Student: The target is a PEBP-like protein from Magnaporthales: MWPSSLLSWALLGGLVAGQAPARFTPSVSKHLNVVYGSKAVKPPGTSFTKAETARIPTFGLNETLTGTYLFIMIDLDVQLGTGGARQPLLHAMIRDVKATGQTHAGGFAILGSTQNGPSSYFGPSPPAERPPYPHSYVFLLYEQPAGFAVPASQRQTVSSRFNFNMAAFAQAANLTVPLAGNYLNVTGV

The starting design is an 86-residue minibinder: EDYRVEIRIELEKEEDDEDGDTVLKLHIRFYFYDGDELSYIDFTYILDEDFDIDKIIEQLFYLVNHFFPDVDEDEFKEVIYELLNQ

In silico complex, binder last:
């Protein structure tokens, strides 16, 4: 076998699928089930329309859940003005997420919350760009720490939603690593 | 006919309980009407002494343009400037 590295590359290329885009920090390897109506986000990076994502999805994990969680959704690709840098926009931050006691038809434990905040769900609505540019929408699930509140340093970005830096928020809020993630793409038409 | 979106933009002054300083906030609320159902989404800017109004307008127009593609950006800027001069 000539190049062991070539064989390794082929196996790596065929078996590795990130749950978030490689450019996104933090990395996350565990799949979060996210379903809009009858359409699951599987694999990560599946394309959706604005209409399909208008309302908060059903989400959860394949395992028994007893904790309290934080659900976060971020558009990675907001561009202000022609030629501006792509920047993150917070689409959802839902606290006090817990197991609902129900199981989705796809076999995962459904998570939910009676809270709409601190940042209520705002569905994808990317502009029609030239050339067309898919926006990636990342979902993250964190264990929610005891006494969780939006840190003072993060209040502006959580309330205005613009320039939301997940790594900076996680550090300020004493979050651990993300428990699970996923993403989808929406292209403005 | 039964579905529509409305936007409300308000400037709010609050006093800081400890120091009596005024904190200025810009509130943006999108209302979604779907038959008998009403929902809304809020965005809020805390306007400290170093805020960049042109950056805020650019960000807000990004959101407004999603729902109201016929709104002119220069007209939108004038609405915000008029609000801030009250």
């Amino acid at each position: 076998m000539w190049p062991s590295s070539l064989l390794s590359w082929a196996l790596l290329g065929g078996l590795v699928a990130g749950q978030a885009p490689a450019r996104f920090t933090p990395s996350v390897s565990k799949h979060l089930n996210v379903v809009y109506g009858s359409k699951a986000v599987k694999p990560p990076g599946t394309s959706f329309t604005k209409a399909e994502t208008a309302r908060i999805p059903t989400f959860g994990l394949n395992e028994t859940l007893t904790g309290t969680y934080l659900f976060i959704m971020i558009d990675l690709d907001v561009q202000l003005g022609t030629g501006g840098a792509r920047q993150p926009l917070l689409h959802a931050m839902i606290r006090d997420v817990k197991a609902t006691g129900q199981t989705h038809a796809g076999g995962f434990a459904i998570l939910g919350s009676t809270q709409n905040g601190p940042s209520s769900y705002f569905g994808p609505s990317p502009p029609a760009e030239r050339p067309p540019y898919p926006h990636s929408y990342v979902f993250l699930l964190y264990e929610q720490p005891a006494g969780f509140a939006v840190p003072a340093s993060q209040r502006q970005t959580v309330s205005s939603r613009f320039n939301f830096n997940m790594a900076a928020f996680a550090q300020a809020a004493n979050l651990t690593v993300p428990l699970a993630g996923n993403y989808l793409n929406v292209t403005g038409v | 006919e039964d579905y529509r979106v409305e936007i409300r933009i308000e400037l709010e002054k609050e006093e800081d309980d400890e120091d009596g300083d005024t904190v200025l906030k810009l509130h943006i609320r999108f209302y979604f009407y779907d038959g008998d159902e009403l929902s809304y989404i809020d965005f809020t800017y805390i306007l400290d002494e170093d805020f960049d109004i042109d950056k805020i307008i650019e960000q807000l127009f990004y959101l407004v343009n999603h729902f109201f593609p016929d709104v002119d950006e220069d007209e939108f800027k004038e609405v915000i400037y008029e609000l801030l001069n009250q």

How does it sit?

Tutor: All structures and outcomes here are computed from modelled interfaces, not measured. The binder's third strand pairs through its Thr44 backbone with the target's Ser159 and Ser160. Its first helix lies against target Val78, Leu80, Ser125, Pro127 and Phe162, and both elements touch target Phe122. Each mutant is compared with the template, the best design so far.

Student: Binder Phe43 rests against target Phe122 and Arg161. Good or bad for binding: F43H?

Tutor: Bad, by prediction. Histidine keeps Arg161 and hydrogen-bonds to the target's Ser160 backbone, but loses Phe122. The new bond probably cannot replace that nonpolar contact.

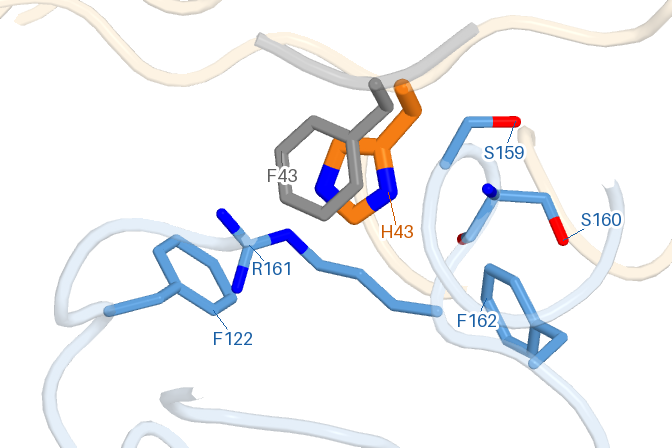
F43H near target Phe122, Ser160 and Arg161, with the old side chain gray, the new one orange and target residues blue. Each close-up shows one of several predicted models, with close polar atoms joined by dashes; some don't hold up in repeat predictions, and the text doesn't count them.

Student: On the binder's helix, Lys55 has no lasting target contact, while Gln59 touches Leu80 and Phe162. If we introduce K55R and Q59N, should we expect improvement?

Tutor: No, expect a steep decline. The mutant has no reliable modelled placement. Shorter asparagine may fall short of those hydrophobic residues, but the two mutations cannot be separated.

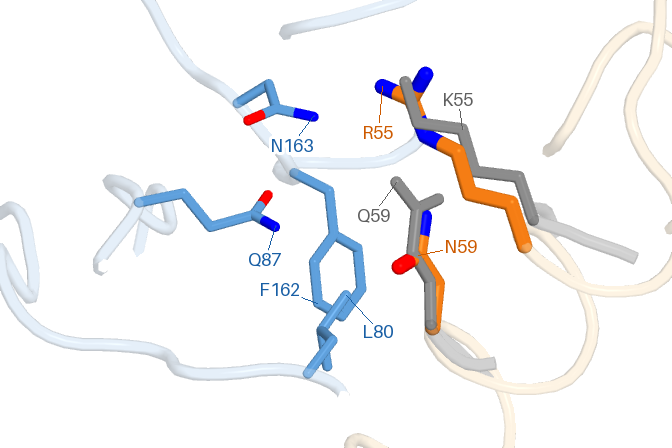
Q59N and K55R near target Leu80, Gln87, Phe162 and Asn163.

Student: Binder Thr44 makes that backbone pairing. Tell me what T44I does to affinity.

Tutor: It raises predicted affinity, so this becomes the template. The same hydrogen bonds remain, so contacts do not explain the gain. Isoleucine suits strands and may steady this one.

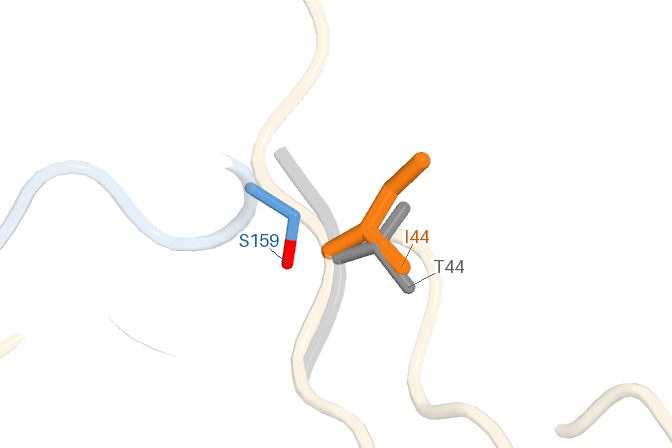
T44I beside target Ser159.

Student: Binder Ile46 lies against target Arg155 and Gln156, with a backbone hydrogen bond to the latter. What does I46K do to the interaction?

Tutor: It loosens the modelled interaction greatly. Lysine only grazes Gln156. Binder Ile44 gains a bond to Gln156 but loses its pairing with Ser160, and binder Asp34 gains a salt bridge to target Arg55. A positive charge near Arg155 may push the strand out of position.

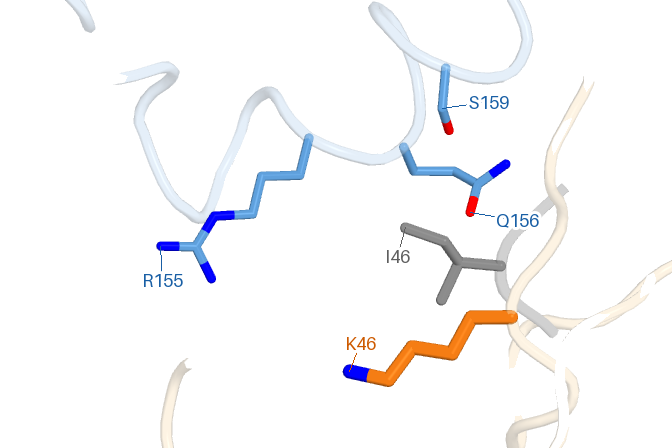
I46K near target Arg155, Gln156 and Ser159.

Student: Asp19, in a binder loop, makes no regular target contact. Does D19T leave binding intact?

Tutor: Yes, predicted binding is essentially untouched. Threonine also stays clear of the target, which likely explains it. The template stays.

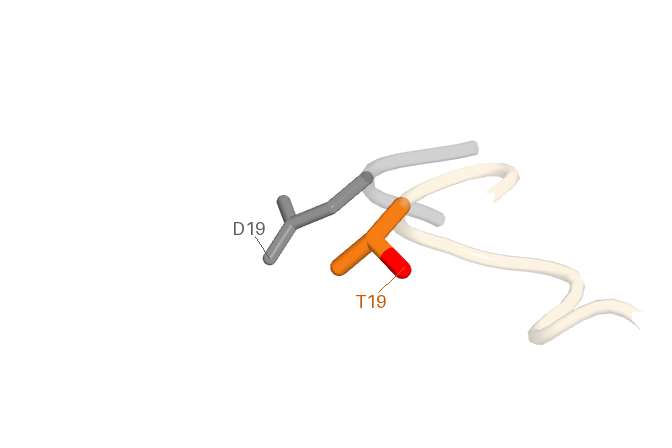
D19T, with no target residue close enough to draw.

Student: Binder Glu58 touches target Leu80, and Tyr62 covers Val78, Leu80, Pro127 and Phe162. Do E58D and Y62K together weaken the interaction?

Tutor: Yes, the prediction is far weaker, with no trustworthy bound arrangement. Replacing a ring with a charge on that hydrophobic patch is a plausible cause, though this pair alone cannot show it.

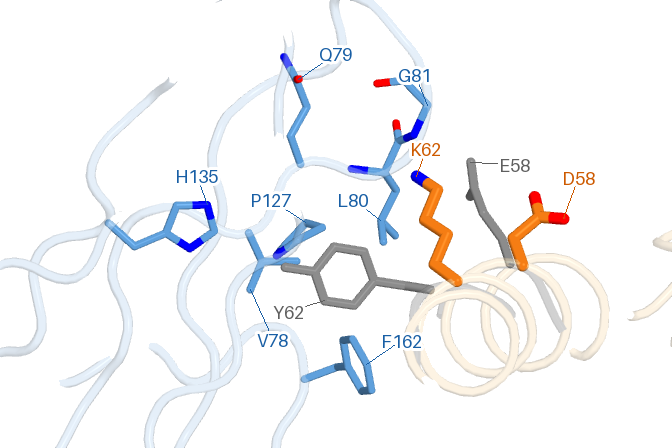
Y62K and E58D laid onto the template's pose, near target Val78, Leu80, Pro127 and Phe162.

Student: Binder Glu37 grazes target Arg55, and Phe43 still meets Phe122 and Arg161. Good or bad for binding: E37K with F43Y?

Tutor: Very bad, as computed, and where this mutant sits is uncertain. Lysine might repel Arg55, or tyrosine's hydroxyl might fit poorly in a nonpolar spot. Either or both could be responsible.

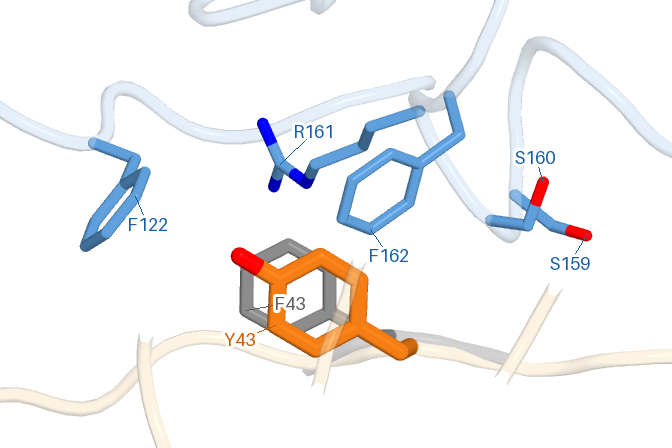
F43Y laid onto the template's pose, near target Phe122, Arg161 and Phe162.

Student: Binder Tyr62 spans Val78, Leu80, Pro127 and Phe162. With Y62H alone, should we expect improvement?

Tutor: No, expect a large decline. Histidine keeps Val78 and Leu80 but loses Pro127 and Phe162. A smaller, more polar ring apparently cannot bridge the patch.

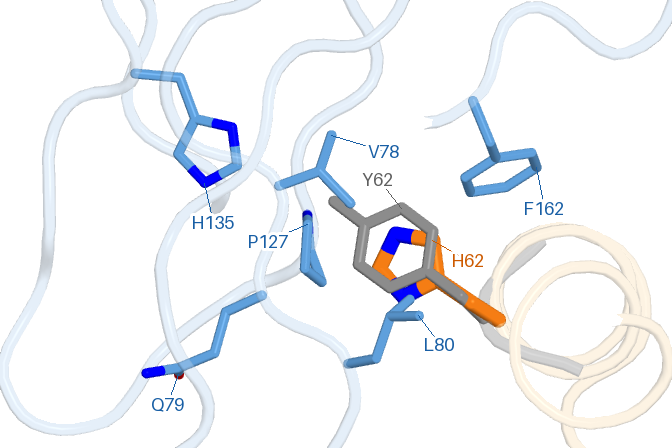
Y62H near target Val78, Leu80, Pro127 and Phe162.

Student: Binder Ser39 has no stable target contact, and His66 touches and hydrogen-bonds to target Ser125. What do S39W and H66Q do to affinity?

Tutor: They raise it in the prediction, and both enter the template. Trp39 lies against target Arg55, Gln66 shifts to Pro127, and binder Phe32 now reaches Phe122. Tryptophan's broad ring suits an arginine, but neither mutation can take the credit alone.

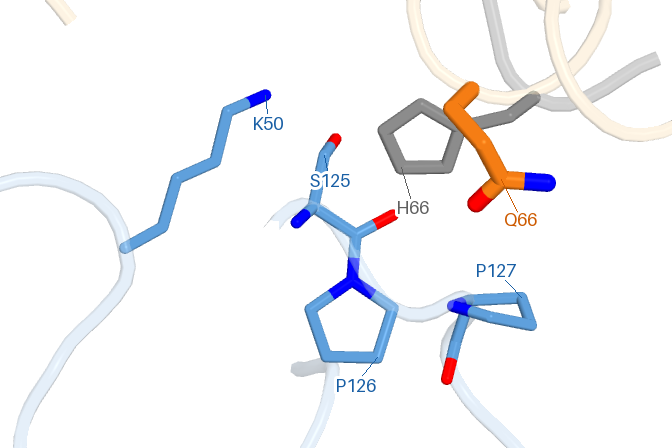
H66Q near target Lys50, Ser125, Pro126 and Pro127.

Student: Binder Glu58 leans on target Leu80. Say what E58D by itself does to the interaction.

Tutor: Nothing notable; the modelled interaction holds and the template stays. Aspartate hardly reaches Leu80, so that contact seems dispensable. This points to Y62K in the earlier pair, although the template has since changed.

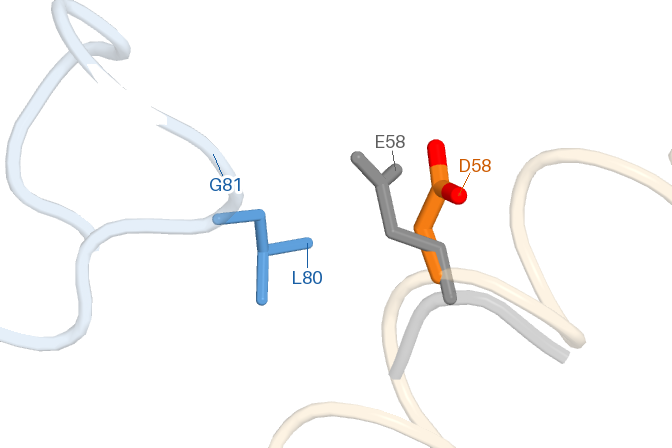
E58D near target Leu80 and Gly81.

Student: Glu18, in the binder's loop, has no consistent target contact. Does E18I leave binding intact?

Tutor: Yes, computed binding is about the same, and the mutation is not kept. Isoleucine picks up target Arg155, but a contact from a possibly mobile loop may be worth little.

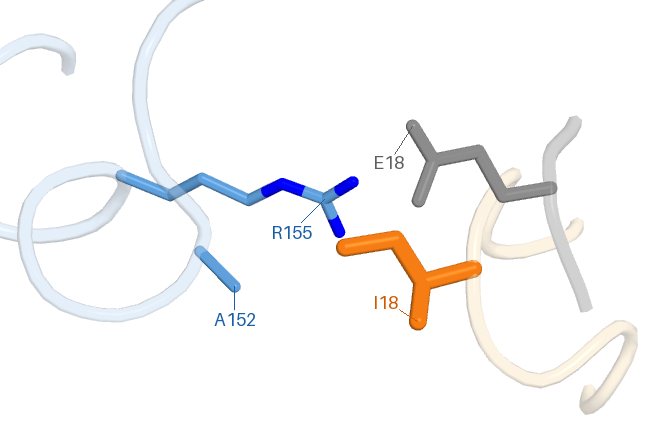
E18I near target Ala152 and Arg155.

Student: Binder Ile41 touches target Ser120 and Phe122, and Tyr62 still covers its four-residue patch. Do I41R and Y62I weaken the interaction?

Tutor: Yes, severely, in the prediction. Arg41 adds target Tyr121, including a hydrogen bond to its backbone, and binder Gln66 bonds to the Ser125 backbone. But Ile62 loses Pro127 and Phe162, and binder Leu63 loses Phe122. The resemblance to Y62H implicates position 62, without clearing the arginine.

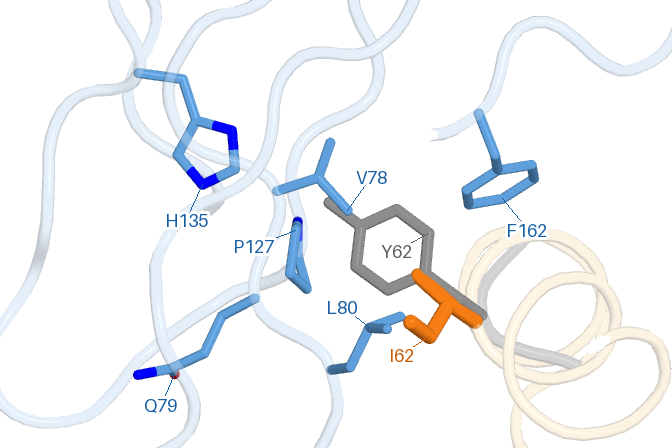
Y62I near target Val78, Leu80, Pro127 and Phe162.

Student: Binder Leu63 contacts target Phe122 and Phe162. Good or bad for binding: L63V?

Tutor: Predicted to be neither, so leucine stays. Valine keeps only Phe162, which binder Phe43 now touches too. That rearrangement may offset the loss.

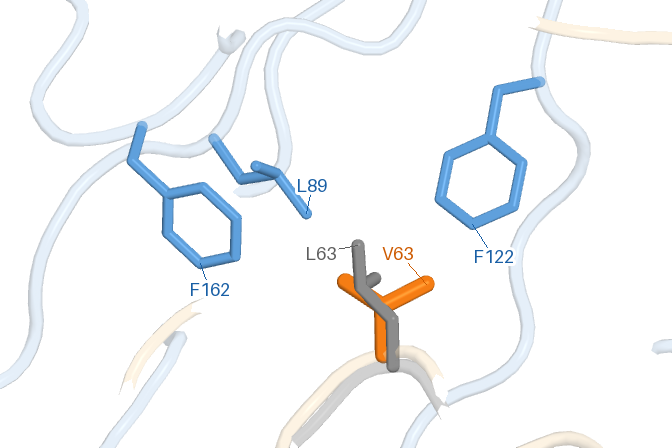
L63V near target Leu89, Phe122 and Phe162.

Student: Binder Ile46 still sits against Arg155 and Gln156. If we introduce I46H, should we expect improvement?

Tutor: No, expect no meaningful change, and the template stands. Histidine keeps Arg155 and the backbone bond to Gln156, and adds a hydrogen bond to Ser159. Elsewhere, binder Phe32 loses Phe122 and Ile41 loses Ser120. Unlike lysine, histidine is mostly uncharged, which may be why it is tolerated.

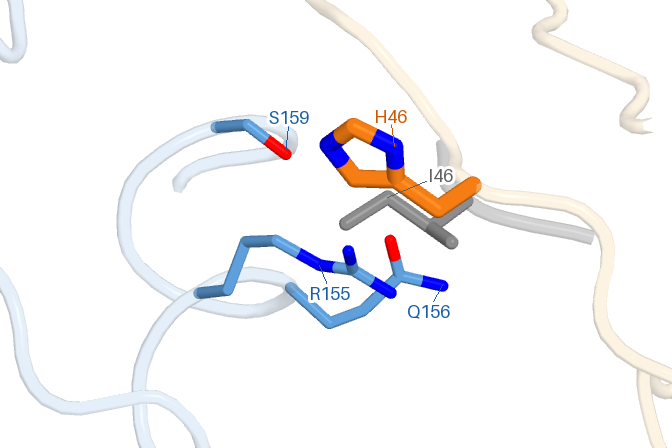
I46H near target Arg155, Gln156 and Ser159.

Student: Binder Ile41 rests on target Ser120 and Phe122. Tell me what I41S does to affinity.

Tutor: It raises predicted affinity and is kept. Serine touches only Phe122, but binder Phe30 gains Phe122, Trp39 gains Ala54 and Phe43 gains Phe162. A smaller side chain may let its neighbours settle closer.

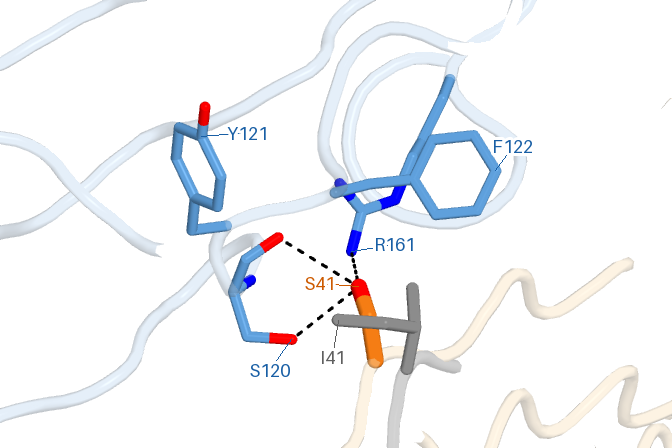
I41S near target Ser120, Tyr121, Phe122 and Arg161.

Student: Which design is best overall?

Tutor: That last mutant, carrying T44I, S39W, H66Q and I41S. It has a confidently modelled interface and is predicted to bind far better than the start.

Its sequence is: EDYRVEIRIELEKEEDDEDGDTVLKLHIRFYFYDGDELWYSDFIYILDEDFDIDKIIEQLFYLVNQFFPDVDEDEFKEVIYELLNQ

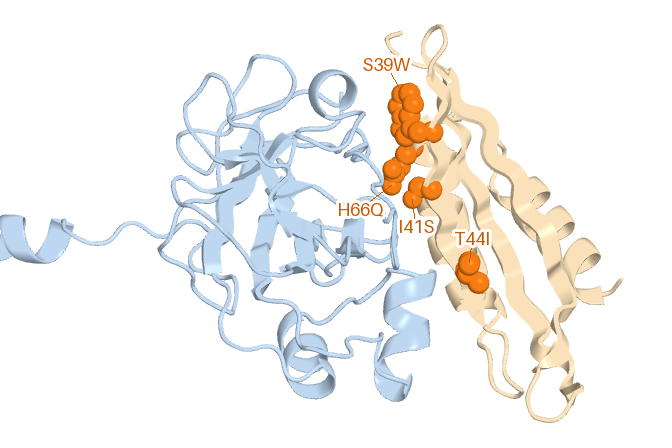
The final complex, with the target pale blue, the binder pale orange and side chains that differ from the start as orange spheres.

Student: So what does this target want from a binder?

Tutor: The predictions favor a strand paired with target Ser159 and Ser160, with isoleucine over threonine at binder position 44, and nonpolar cover for target Phe122 and Phe162. On the binder, they favor phenylalanine at 43, small serine at 41 and tyrosine at 62, reaching from target Val78 and Leu80 to Pro127 and Phe162. Binder Trp39 and Gln66 are favored as a pair, and in the final model Trp39, Asp34 and Glu37 all meet target Arg55.

Binder positions 18, 19, 58 and 63 tolerate the substitutions tried, and 46 accepts isoleucine or histidine. The predictions argue against lysine at 46, histidine at 43 and giving up the tyrosine at 62, and against the pairs K55R with Q59N and E37K with F43Y.